Point mutations in an antibody Fv modelled against a bacterial DUF2237 domain-containing protein

The starting design was a 234-residue antibody Fv that sat across several helices and an adjoining loop of its target, a bacterial DUF2237 domain-containing protein. All structures and all changes in binding were computed, and none was checked by experiment. Residues are numbered sequentially along each chain, not by an antibody numbering scheme.

Target: MNKESQKNNEHLNVLGQKLEVCSCKPLTGWFRDGYCKYDSNDGGNHSICCIMDDNFLKYSKSQGNDLITPMPMYSFPGLKDGDHWCICLDRWRQALLDGLAPMVILEATNIKVLESVSLEKLKEYQFNKK

Starting design: VH: QVQLQQSGPRLVRPSQTLSLTCAISGDSINTDGAWWSWIRQSPSRGLEWLGRTFLHPVWINEYAVSVKSRITVNPDTSRNQFTLQLNSVTPEDTALYYCARRLVTDDENYGDYWGQGTLVTVSS VL: QSALTQPASVSGSPGQSITISCTGTSSDVGGYNYVTWYQQHPDKAPKVLLYYVNKRPSGVSSRFSGSKSGNTASLTISGLQAEDQADYHCSSYASNDQVVFGGGTKLTVL

Predicted starting complex, target first:
């Protein structure tokens, strides 16, 4: 059975719609399948799909979250400006509190994020695809 | 060195709009991730955060719930300043008003710079 | 109202250590590590002493330290000096993008 097909049909985004892919290049997600899926074993809760920018990346590294340096043992490629990635929700919230939160792709962001961040707030940081 | 210079009226009548300006020197209003805030202080309520504006990557405004229906904080990029407008003031809005800048990536002072304060009295 | 509770006053003698508490809820002090402490001398604007609960800006004496347990943050001033006589305020991030302050504590150095 195609695990990605089954999971996509069962997962919702913050808009109440089918969860869309966040990124396949780089390949993101807790399961490294391109989707910001929620899993209770994911201690970092990588459910928010964001567009990386240099200032967020530098800020997050300064706060102990190095998203720039590759870490092959975790299948983590290192990120650069413009990459889409499922980041740790608490790290997005930390950046939000300091005014450096990256833009969010709502269609690719898991509905579980709404337990911690309102949809109204997420829409302020929304990236709008045409 | 970053400096914040406040200006505006010191007496405002009830029901009118309080308008204050904070001029910035030694830094740019466009500094990415810098918060440009208004805080007030009164004997009865102490320090009270009113709101802020910041650029990352678009201009974002955040306001205290207690004043959200009456407040506007506006950046003015051409004059390198930001303003507070507080509508429909009452004597309860009498306070010492501060503007402040914070930039978390500034290790020296946490980027924490305050204006000199403006005592605003709301009275007829 | 101030959302955070501080003692109205504390006092100590030179050389002593004192602690000022700042108590909130799980929606502010307890839920985030975004507690800031300010020192305010008369007729002056507040000045940051600590941020992120326990971090000191450059130039702030190591006599100032901070901690948090549950919903209560604490500022500790060791080796109390006459110059420490001032008002002390805490603030915290609070849910829904709010910033809340304590009522302030007047420190008297005897």
């Amino acid at each position: 059975m195609n695990k990605e097909s089954q999971k996509n049909n069962e997962h919702l985004n913050v808009l109440g719609q089918k969860l869309e892919v966040c990124s396949c290049k780089p390949l993101t997600g807790w399961f490294r399948d391109g989707y910001c899926k929620y899993d209770s074993n994911d201690g970092g809760n990588h459910s928010i799909c964001c567009i990386m920018d240099d200032n967020f990346l530098k800020y997050s590294k300064s706060q102990g979250n190095d998203l720039i340096t590759p870490m092959p043992m975790y299948s983590f490629p290192g990120l650069k400006d413009g990459d889409h990635w499922c980041i740790c929700l608490d790290r997005w919230r930390q950046a939000l509190l300091d005014g450096l939160a990256p833009m969010v792709i709502l269609e690719a962001t898991n509905i579980k994020v709404l337990e911690s961040v309102s949809l109204e707030k997420l829409k302020e940081y929304q990236f709008n695809k045409k | 060195q970053v400096q914040l210079q406040q200006s505006g009226p010191r007496l405002v009548r009830p029901s009118q709009t309080l308008s204050l300006t904070c001029a910035i020197s030694g830094d740019s209003i466009n500094t990415d991730g810098a918060w440009w805030s208004w805080i007030r202080q009164s004997p009865s309520r102490g320090l009270e955060w009113l709101g802020r504006t910041f650029l990352h990557p678009v201009w974002i405004n955040e306001y205290a719930v207690s004043v959200k229906s009456r407040i506007t904080v506006n950046p003015d990029t051409s004059r390198n300043q930001f303003t507070l407008q507080l509508n429909s003031v009452t004597p309860e809005d009498t306070a010492l008003y501060y503007c402040a800048r914070r930039l978390v990536t500034d290790d020296e002072n946490y980027g924490d710079y305050w204006g000199q304060g403006t005592l605003v009295t709301v009275s007829s | 109202q101030s959302a955070l509770t501080q003692p109205a006053s504390v006092s100590g003698s030179p050389g002593q250590s004192i602690t000022i508490s700042c108590t909130g809820t799980s929606s502010d002090v307890g839920g985030y590590n975004y507690v800031t402490w300010y020192q305010q001398h008369p007729d002056k604007a507040p000045k940051v002493l600590l941020y992120y609960v326990n971090k000191r800006p450059s130039g702030v004496s190591s006599r100032f330290s901070g901690s948090k347990s549950g919903n209560t943050a604490s500022l500790t001033i060791s080796g109390l000096q006459a110059e420490d006589q001032a008002d002390y305020h805490c603030s915290s991030y609070a849910s829904n993008d709010q910033v809340v302050f304590g009522g302030g504590t007047k420190l008297t150095v005897l």

The interface centred on target Leu97 to Ala101, where a helix runs into a loop. Light-chain Tyr32, Tyr34, Tyr52 and Tyr93 gathered around target Leu97 and Asp98, joined by heavy-chain Trp35 and Val104. Heavy-chain Phe54, His56 and Pro57 followed the target loop from Gly99 to Met103. Further out, heavy-chain Asp32 hydrogen-bonded to target Asn55, heavy-chain Ile60 met target Tyr125, and heavy-chain Glu62 and light-chain Asp97 formed salt bridges with target Lys121. This design served as the initial lead.

The first candidate, light-chain Tyr34Trp in CDR-L1, was predicted to bind much more weakly than the starting design. The tyrosine had lain against target Leu97 and Asp98 and hydrogen-bonded to Asp98 and the backbone of Gln94. No reliable pose emerged with tryptophan, so its contacts were unknown, but the larger ring system may not have fitted against the helix.

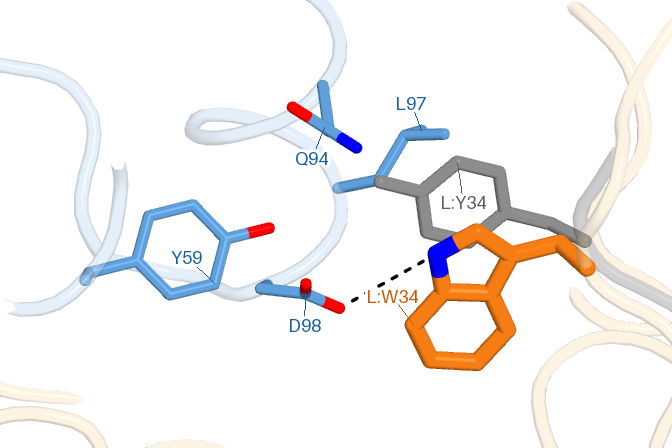
Light-chain Tyr34Trp near target Tyr59, Gln94, Leu97 and Asp98, with the old side chain gray, the new one orange and target residues blue, as in all close-ups. In every panel, a dashed line is a polar contact in that particular model; some don't hold up in repeat predictions, and the text doesn't count them.

Heavy-chain Ile60Asn, in CDR-H2, was predicted to be strongly deleterious. Isoleucine had rested against target Tyr125, whereas the mutant could not be placed with confidence. A polar amide was probably a poor substitute for a nonpolar surface beside that aromatic ring.

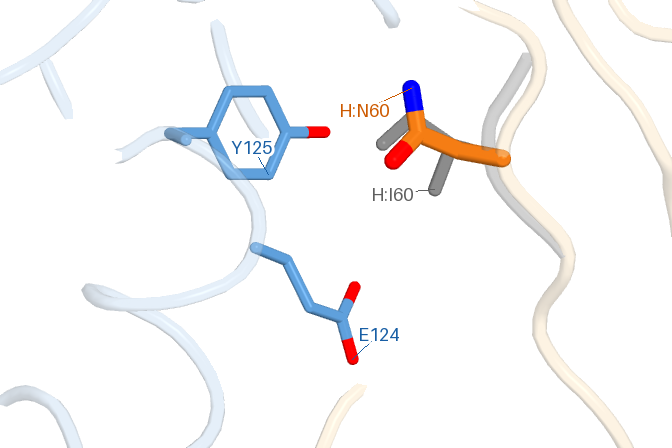
Heavy-chain Ile60Asn, overlaid on the lead's pose, beside target Glu124 and Tyr125.

In CDR-L3, light-chain Asp97Pro was predicted to weaken binding. The mutation removed the carboxylate that had paired with target Lys121, and the resulting pose was uncertain. Proline also restricts the backbone, so either the lost charge or an altered loop could have been responsible.

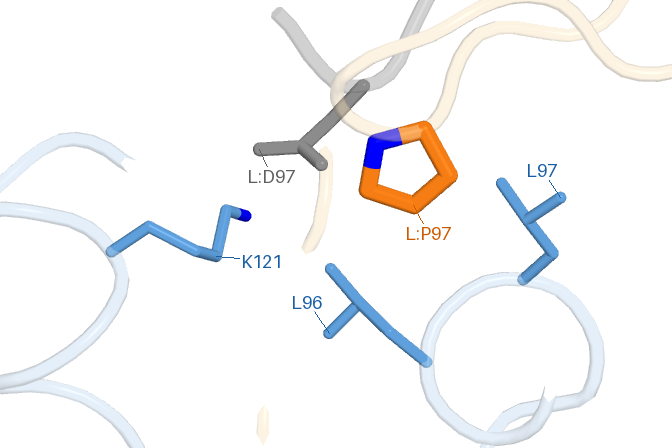
Light-chain Asp97Pro with target Leu96, Leu97 and Lys121.

The candidate carrying light-chain Tyr93Gly, also in CDR-L3, was far inferior to the current lead by the score. The tyrosine had covered part of target Leu97, and no dependable complex was obtained without it. Glycine presumably left the leucine less buried and may have loosened the binder's loop.

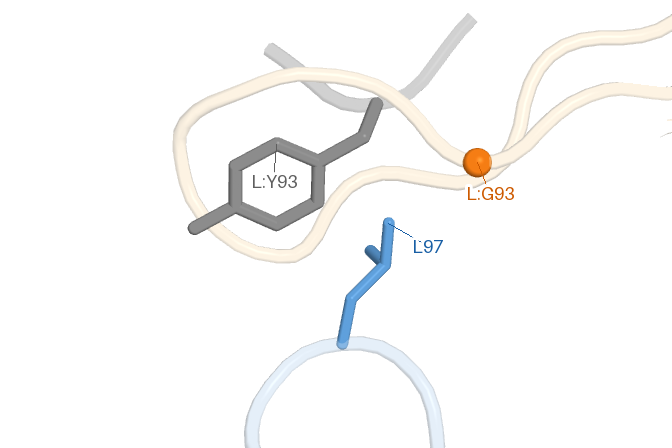
Light-chain Tyr93Gly next to target Leu97.

Heavy-chain Phe54Tyr, in CDR-H2, was predicted to weaken binding greatly. Phenylalanine had sat against target Gly99, while the tyrosine variant had no well-defined placement. Because glycine lets a partner come right up to the backbone, there may have been neither room nor a hydrogen-bonding partner for the added hydroxyl.

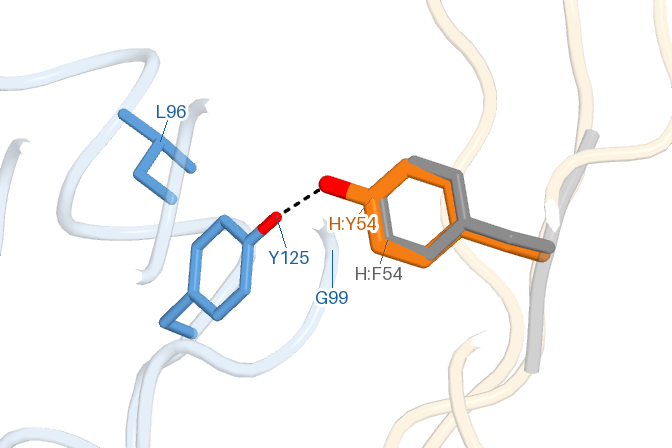
Heavy-chain Phe54Tyr among target Leu96, Gly99 and Tyr125.

At the same position, heavy-chain Phe54Leu was predicted to strengthen binding, and this candidate became the current lead. Leucine preserved the contact with target Gly99, although heavy-chain Trp35 no longer leaned on target Asp98. No new contact accounted for the gain. Together with the tyrosine result, it suggested a tight site better suited to a smaller nonpolar side chain.

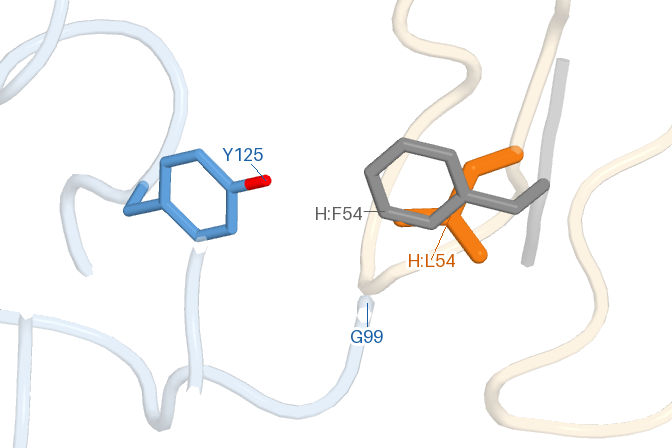
Heavy-chain Phe54Leu with target Gly99 and Tyr125.

Introduced into that lead, heavy-chain Gly33Leu in CDR-H1 was predicted to be highly deleterious. The glycine had only grazed target Asp98, Gly99 and Leu100, and the leucine variant gave no trustworthy pose. A side chain here may have obstructed the target loop or disfavoured a backbone conformation that glycine adopts easily.

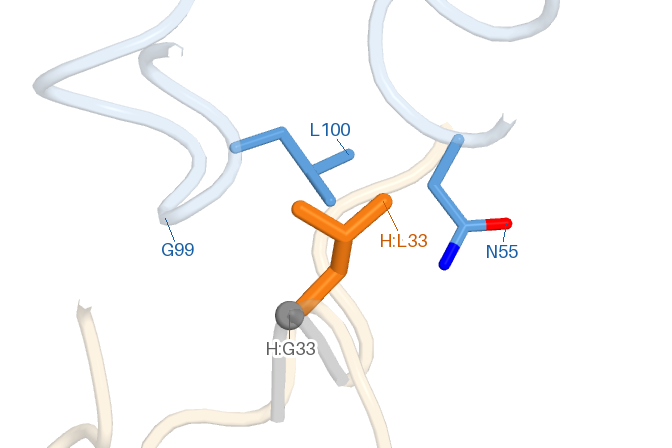
Heavy-chain Gly33Leu, superimposed on the lead's pose, near target Asn55, Gly99 and Leu100.

With heavy-chain Val104Glu in CDR-H3, the Fv was predicted to bind far more weakly. Valine had nestled against target Tyr59 and Asp98. The mutant's binding mode was unresolved, but glutamate would be expected to sacrifice nonpolar packing and bring a negative charge close to that of target Asp98.

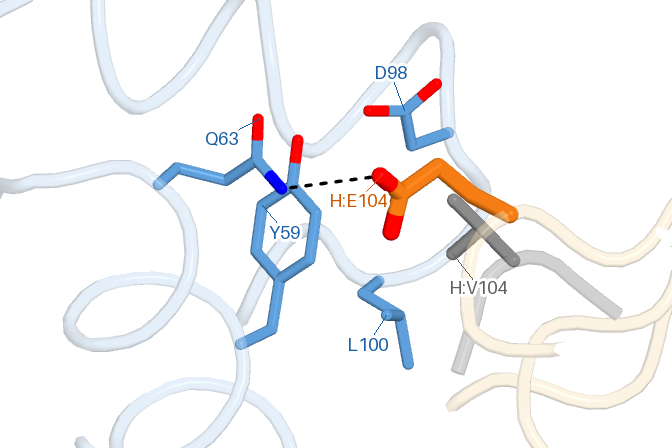
Heavy-chain Val104Glu with target Tyr59, Gln63, Asp98 and Leu100.

Heavy-chain Pro57Phe, in CDR-H2, was predicted to be beneficial and was carried forward alongside Phe54Leu. Proline had touched only target Met103. Phenylalanine kept that contact and also reached target Asp53, suggesting that its broad ring covered surface the proline could not. Release of the proline's backbone constraint may also have contributed.

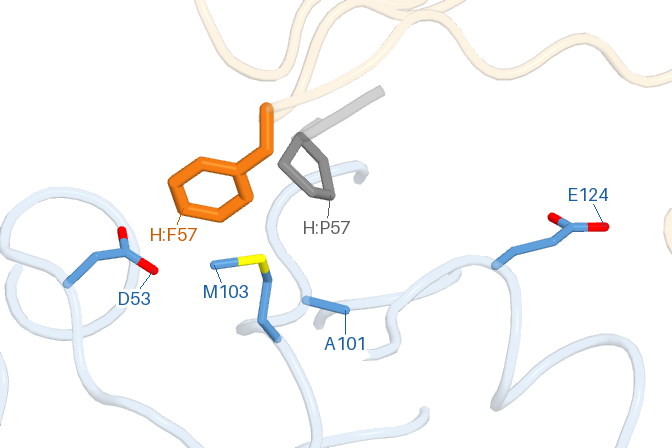
Heavy-chain Pro57Phe near target Asp53, Ala101, Met103 and Glu124.

The adjacent mutation, heavy-chain His56Arg, was predicted to strengthen binding and joined Phe54Leu and Pro57Phe in the current lead. In the preceding lead, histidine had lain against target Leu100 and Ala101 and hydrogen-bonded to their backbone, but lacked the hydrogen bond to target Asp53 seen at the start. Arginine retained the backbone bonds, lay along Gly99 and Leu100, and formed a salt bridge with Asp53. Heavy-chain Phe57 also gained a contact with target Pro102. The long, positively charged side chain probably helped by engaging the loop backbone and the carboxylate together.

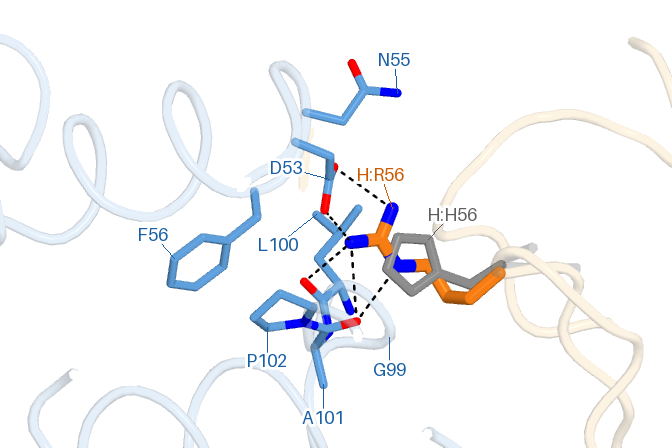
Heavy-chain His56Arg with target Asp53, Asn55, Phe56 and the loop from Gly99 to Pro102.

Light-chain Val99Leu, in CDR-L3, was predicted to be neutral and was not retained. Neither side chain made a persistent contact with the target, which would explain the indifference to an extra carbon. Light-chain Tyr34 picked up packing against target Gln94, with no evident benefit.

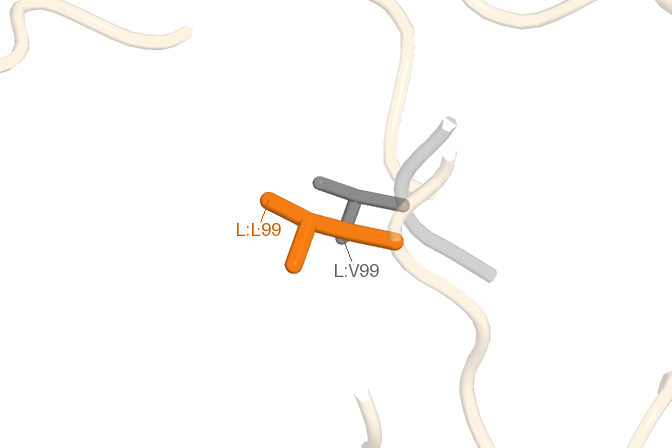
Light-chain Val99Leu, with no target residue near enough to be drawn.

Heavy-chain Ile60Val was about level with the current lead by the score, and isoleucine was kept. The shorter side chain met target Glu124 instead of Tyr125. Set beside the asparagine result, this suggested that a branched nonpolar residue mattered more here than the exact neighbour it touched.

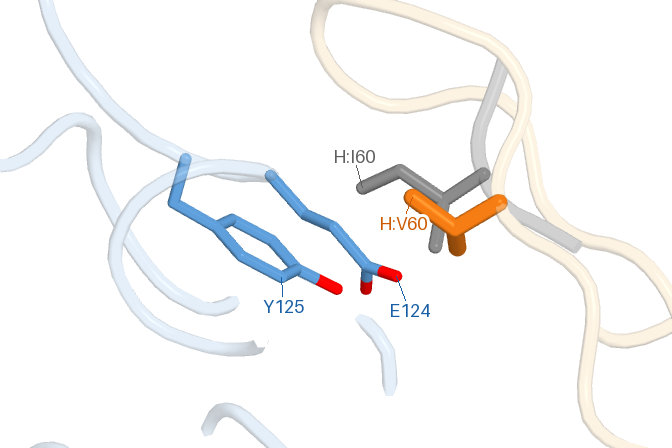
Heavy-chain Ile60Val beside target Glu124 and Tyr125.

The heavy-chain Gly33Arg candidate was predicted to bind much more weakly. Where glycine had merely brushed target Asp98 to Leu100, arginine pressed against target Asn55 and Leu100. Heavy-chain Asp32 was no longer close to the like-charged target Asp53, ordinarily a favourable change, but heavy-chain Val104 lost its contact with target Tyr59. Since leucine had also fared poorly here, added bulk or the loss of glycine's flexibility probably disturbed the fit by more than the new contacts could repay.

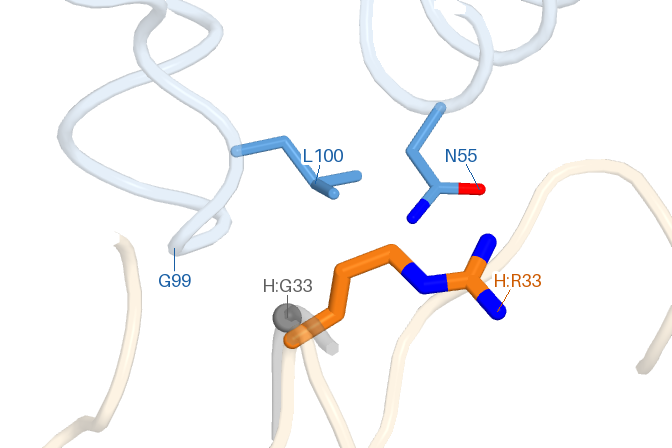
Heavy-chain Gly33Arg near target Asn55, Gly99 and Leu100.

Light-chain Tyr34Phe was predicted to leave binding essentially unchanged and was not adopted. Removing the hydroxyl abolished this residue's hydrogen bonds to target Asp98 and the Gln94 backbone, but the ring lay against Gln94, Leu97 and Asp98. Heavy-chain Tyr110 formed a new hydrogen bond to Asp98, possibly in compensation. Given the tryptophan result, ring size appeared to matter more than the hydroxyl.

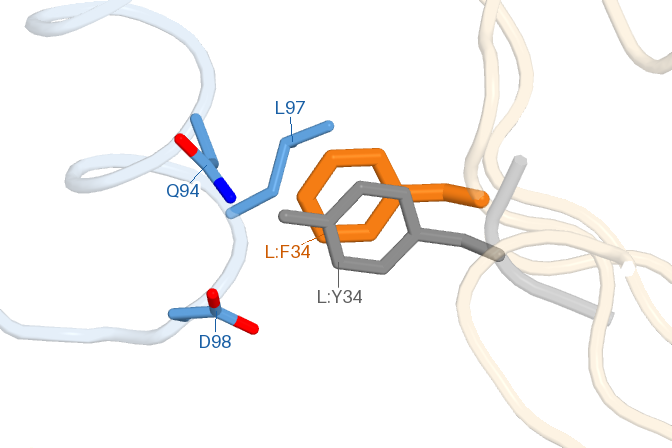
Light-chain Tyr34Phe with target Gln94, Leu97 and Asp98.

In CDR-L2, light-chain Tyr52His was predicted to be neutral, so the current lead stood. Tyrosine had both packed against and hydrogen-bonded to target Asp98, whereas histidine kept only the hydrogen bond. Heavy-chain Tyr110 again gained a bond to Asp98. A smaller polar ring seemed adequate while that aspartate had enough partners.

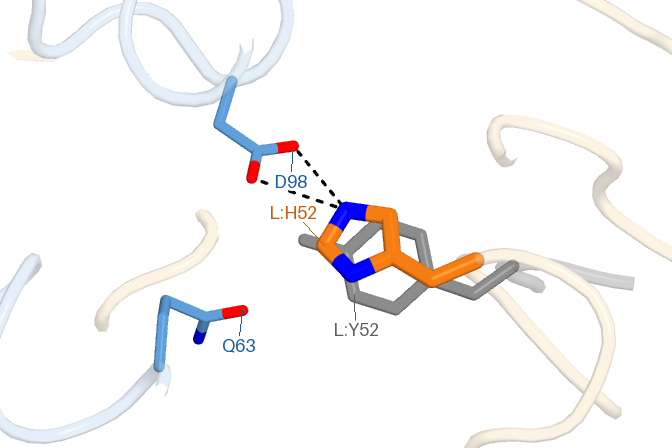
Light-chain Tyr52His next to target Gln63 and Asp98.

Heavy-chain Arg56Ile was predicted to weaken binding severely. Arginine had supplied the salt bridge to target Asp53 and the hydrogen bonds to the Leu100 and Ala101 backbone. An isoleucine side chain can provide neither, which was the likely cause, although the mutant complex was too uncertain to inspect.

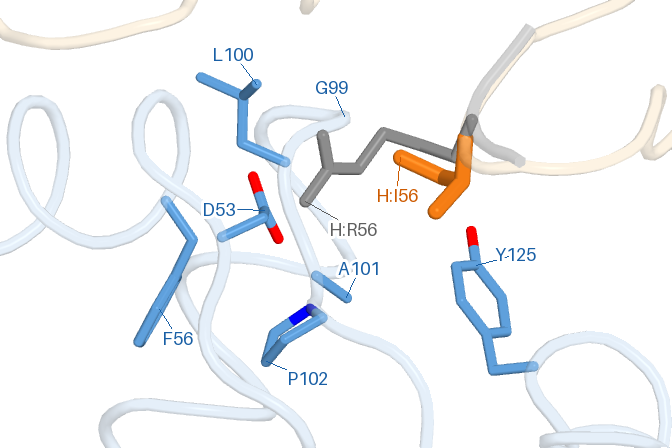
Heavy-chain Arg56Ile, overlaid on the lead's pose, with target Asp53, Phe56, Gly99 to Pro102 and Tyr125.

Heavy-chain Arg56Tyr was far inferior by the score, and arginine remained. No convincing pose was found for this candidate. Tyrosine can donate a hydrogen bond, but its rigid, uncharged ring probably could not link target Asp53 to the loop backbone as arginine had.

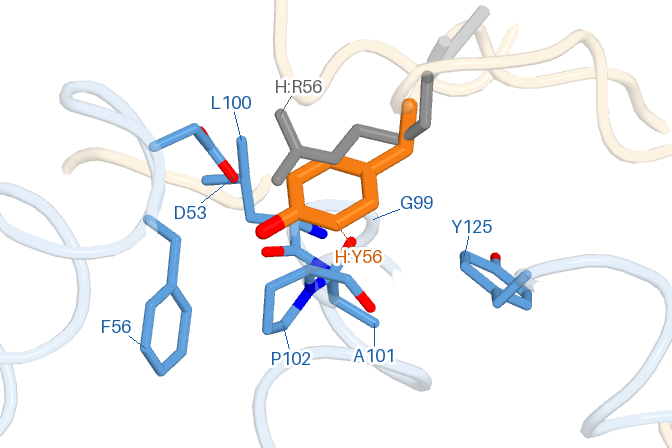
Heavy-chain Arg56Tyr, placed on the lead's pose, with target Asp53, Phe56, Gly99 to Pro102 and Tyr125.

The best design overall combined heavy-chain Phe54Leu, His56Arg and Pro57Phe, all in CDR-H2, with the original light chain. It was predicted to bind far more tightly than the starting design, and its interface was modelled with confidence.

Final design: VH: QVQLQQSGPRLVRPSQTLSLTCAISGDSINTDGAWWSWIRQSPSRGLEWLGRTLLRFVWINEYAVSVKSRITVNPDTSRNQFTLQLNSVTPEDTALYYCARRLVTDDENYGDYWGQGTLVTVSS VL: QSALTQPASVSGSPGQSITISCTGTSSDVGGYNYVTWYQQHPDKAPKVLLYYVNKRPSGVSSRFSGSKSGNTASLTISGLQAEDQADYHCSSYASNDQVVFGGGTKLTVL

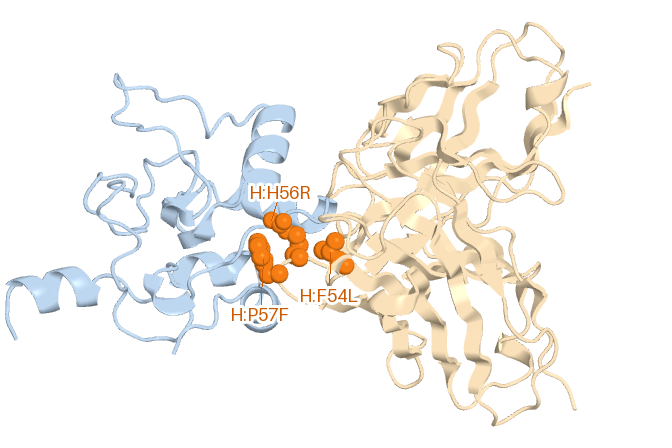
The whole final complex, with the target pale blue, the binder pale orange and the side chains from heavy-chain Phe54Leu, His56Arg and Pro57Phe as orange spheres.

For this target, the predictions favoured a binder that followed the Gly99 to Met103 loop closely. In the heavy chain, that meant a modestly sized nonpolar residue at position 54 against target Gly99, arginine at 56 joining the loop backbone to target Asp53, and phenylalanine at 57 over target Asp53, Pro102 and Met103. Around target Leu97 and Asp98, they favoured tyrosine or phenylalanine at light-chain 34, a hydrogen-bonding ring at light-chain 52, and keeping light-chain Tyr93 and heavy-chain Val104. Along the helix bearing target Lys121 and Tyr125, they favoured isoleucine or valine at heavy-chain 60 and keeping the salt-bridging light-chain Asp97.

The changes to avoid, by the same predictions, were added bulk at heavy-chain 33 and 54 or light-chain 34, a polar or acidic group in place of the nonpolar contacts at heavy-chain 60 and 104, isoleucine or tyrosine at heavy-chain 56, and glycine or proline in place of the contacting side chains of CDR-L3.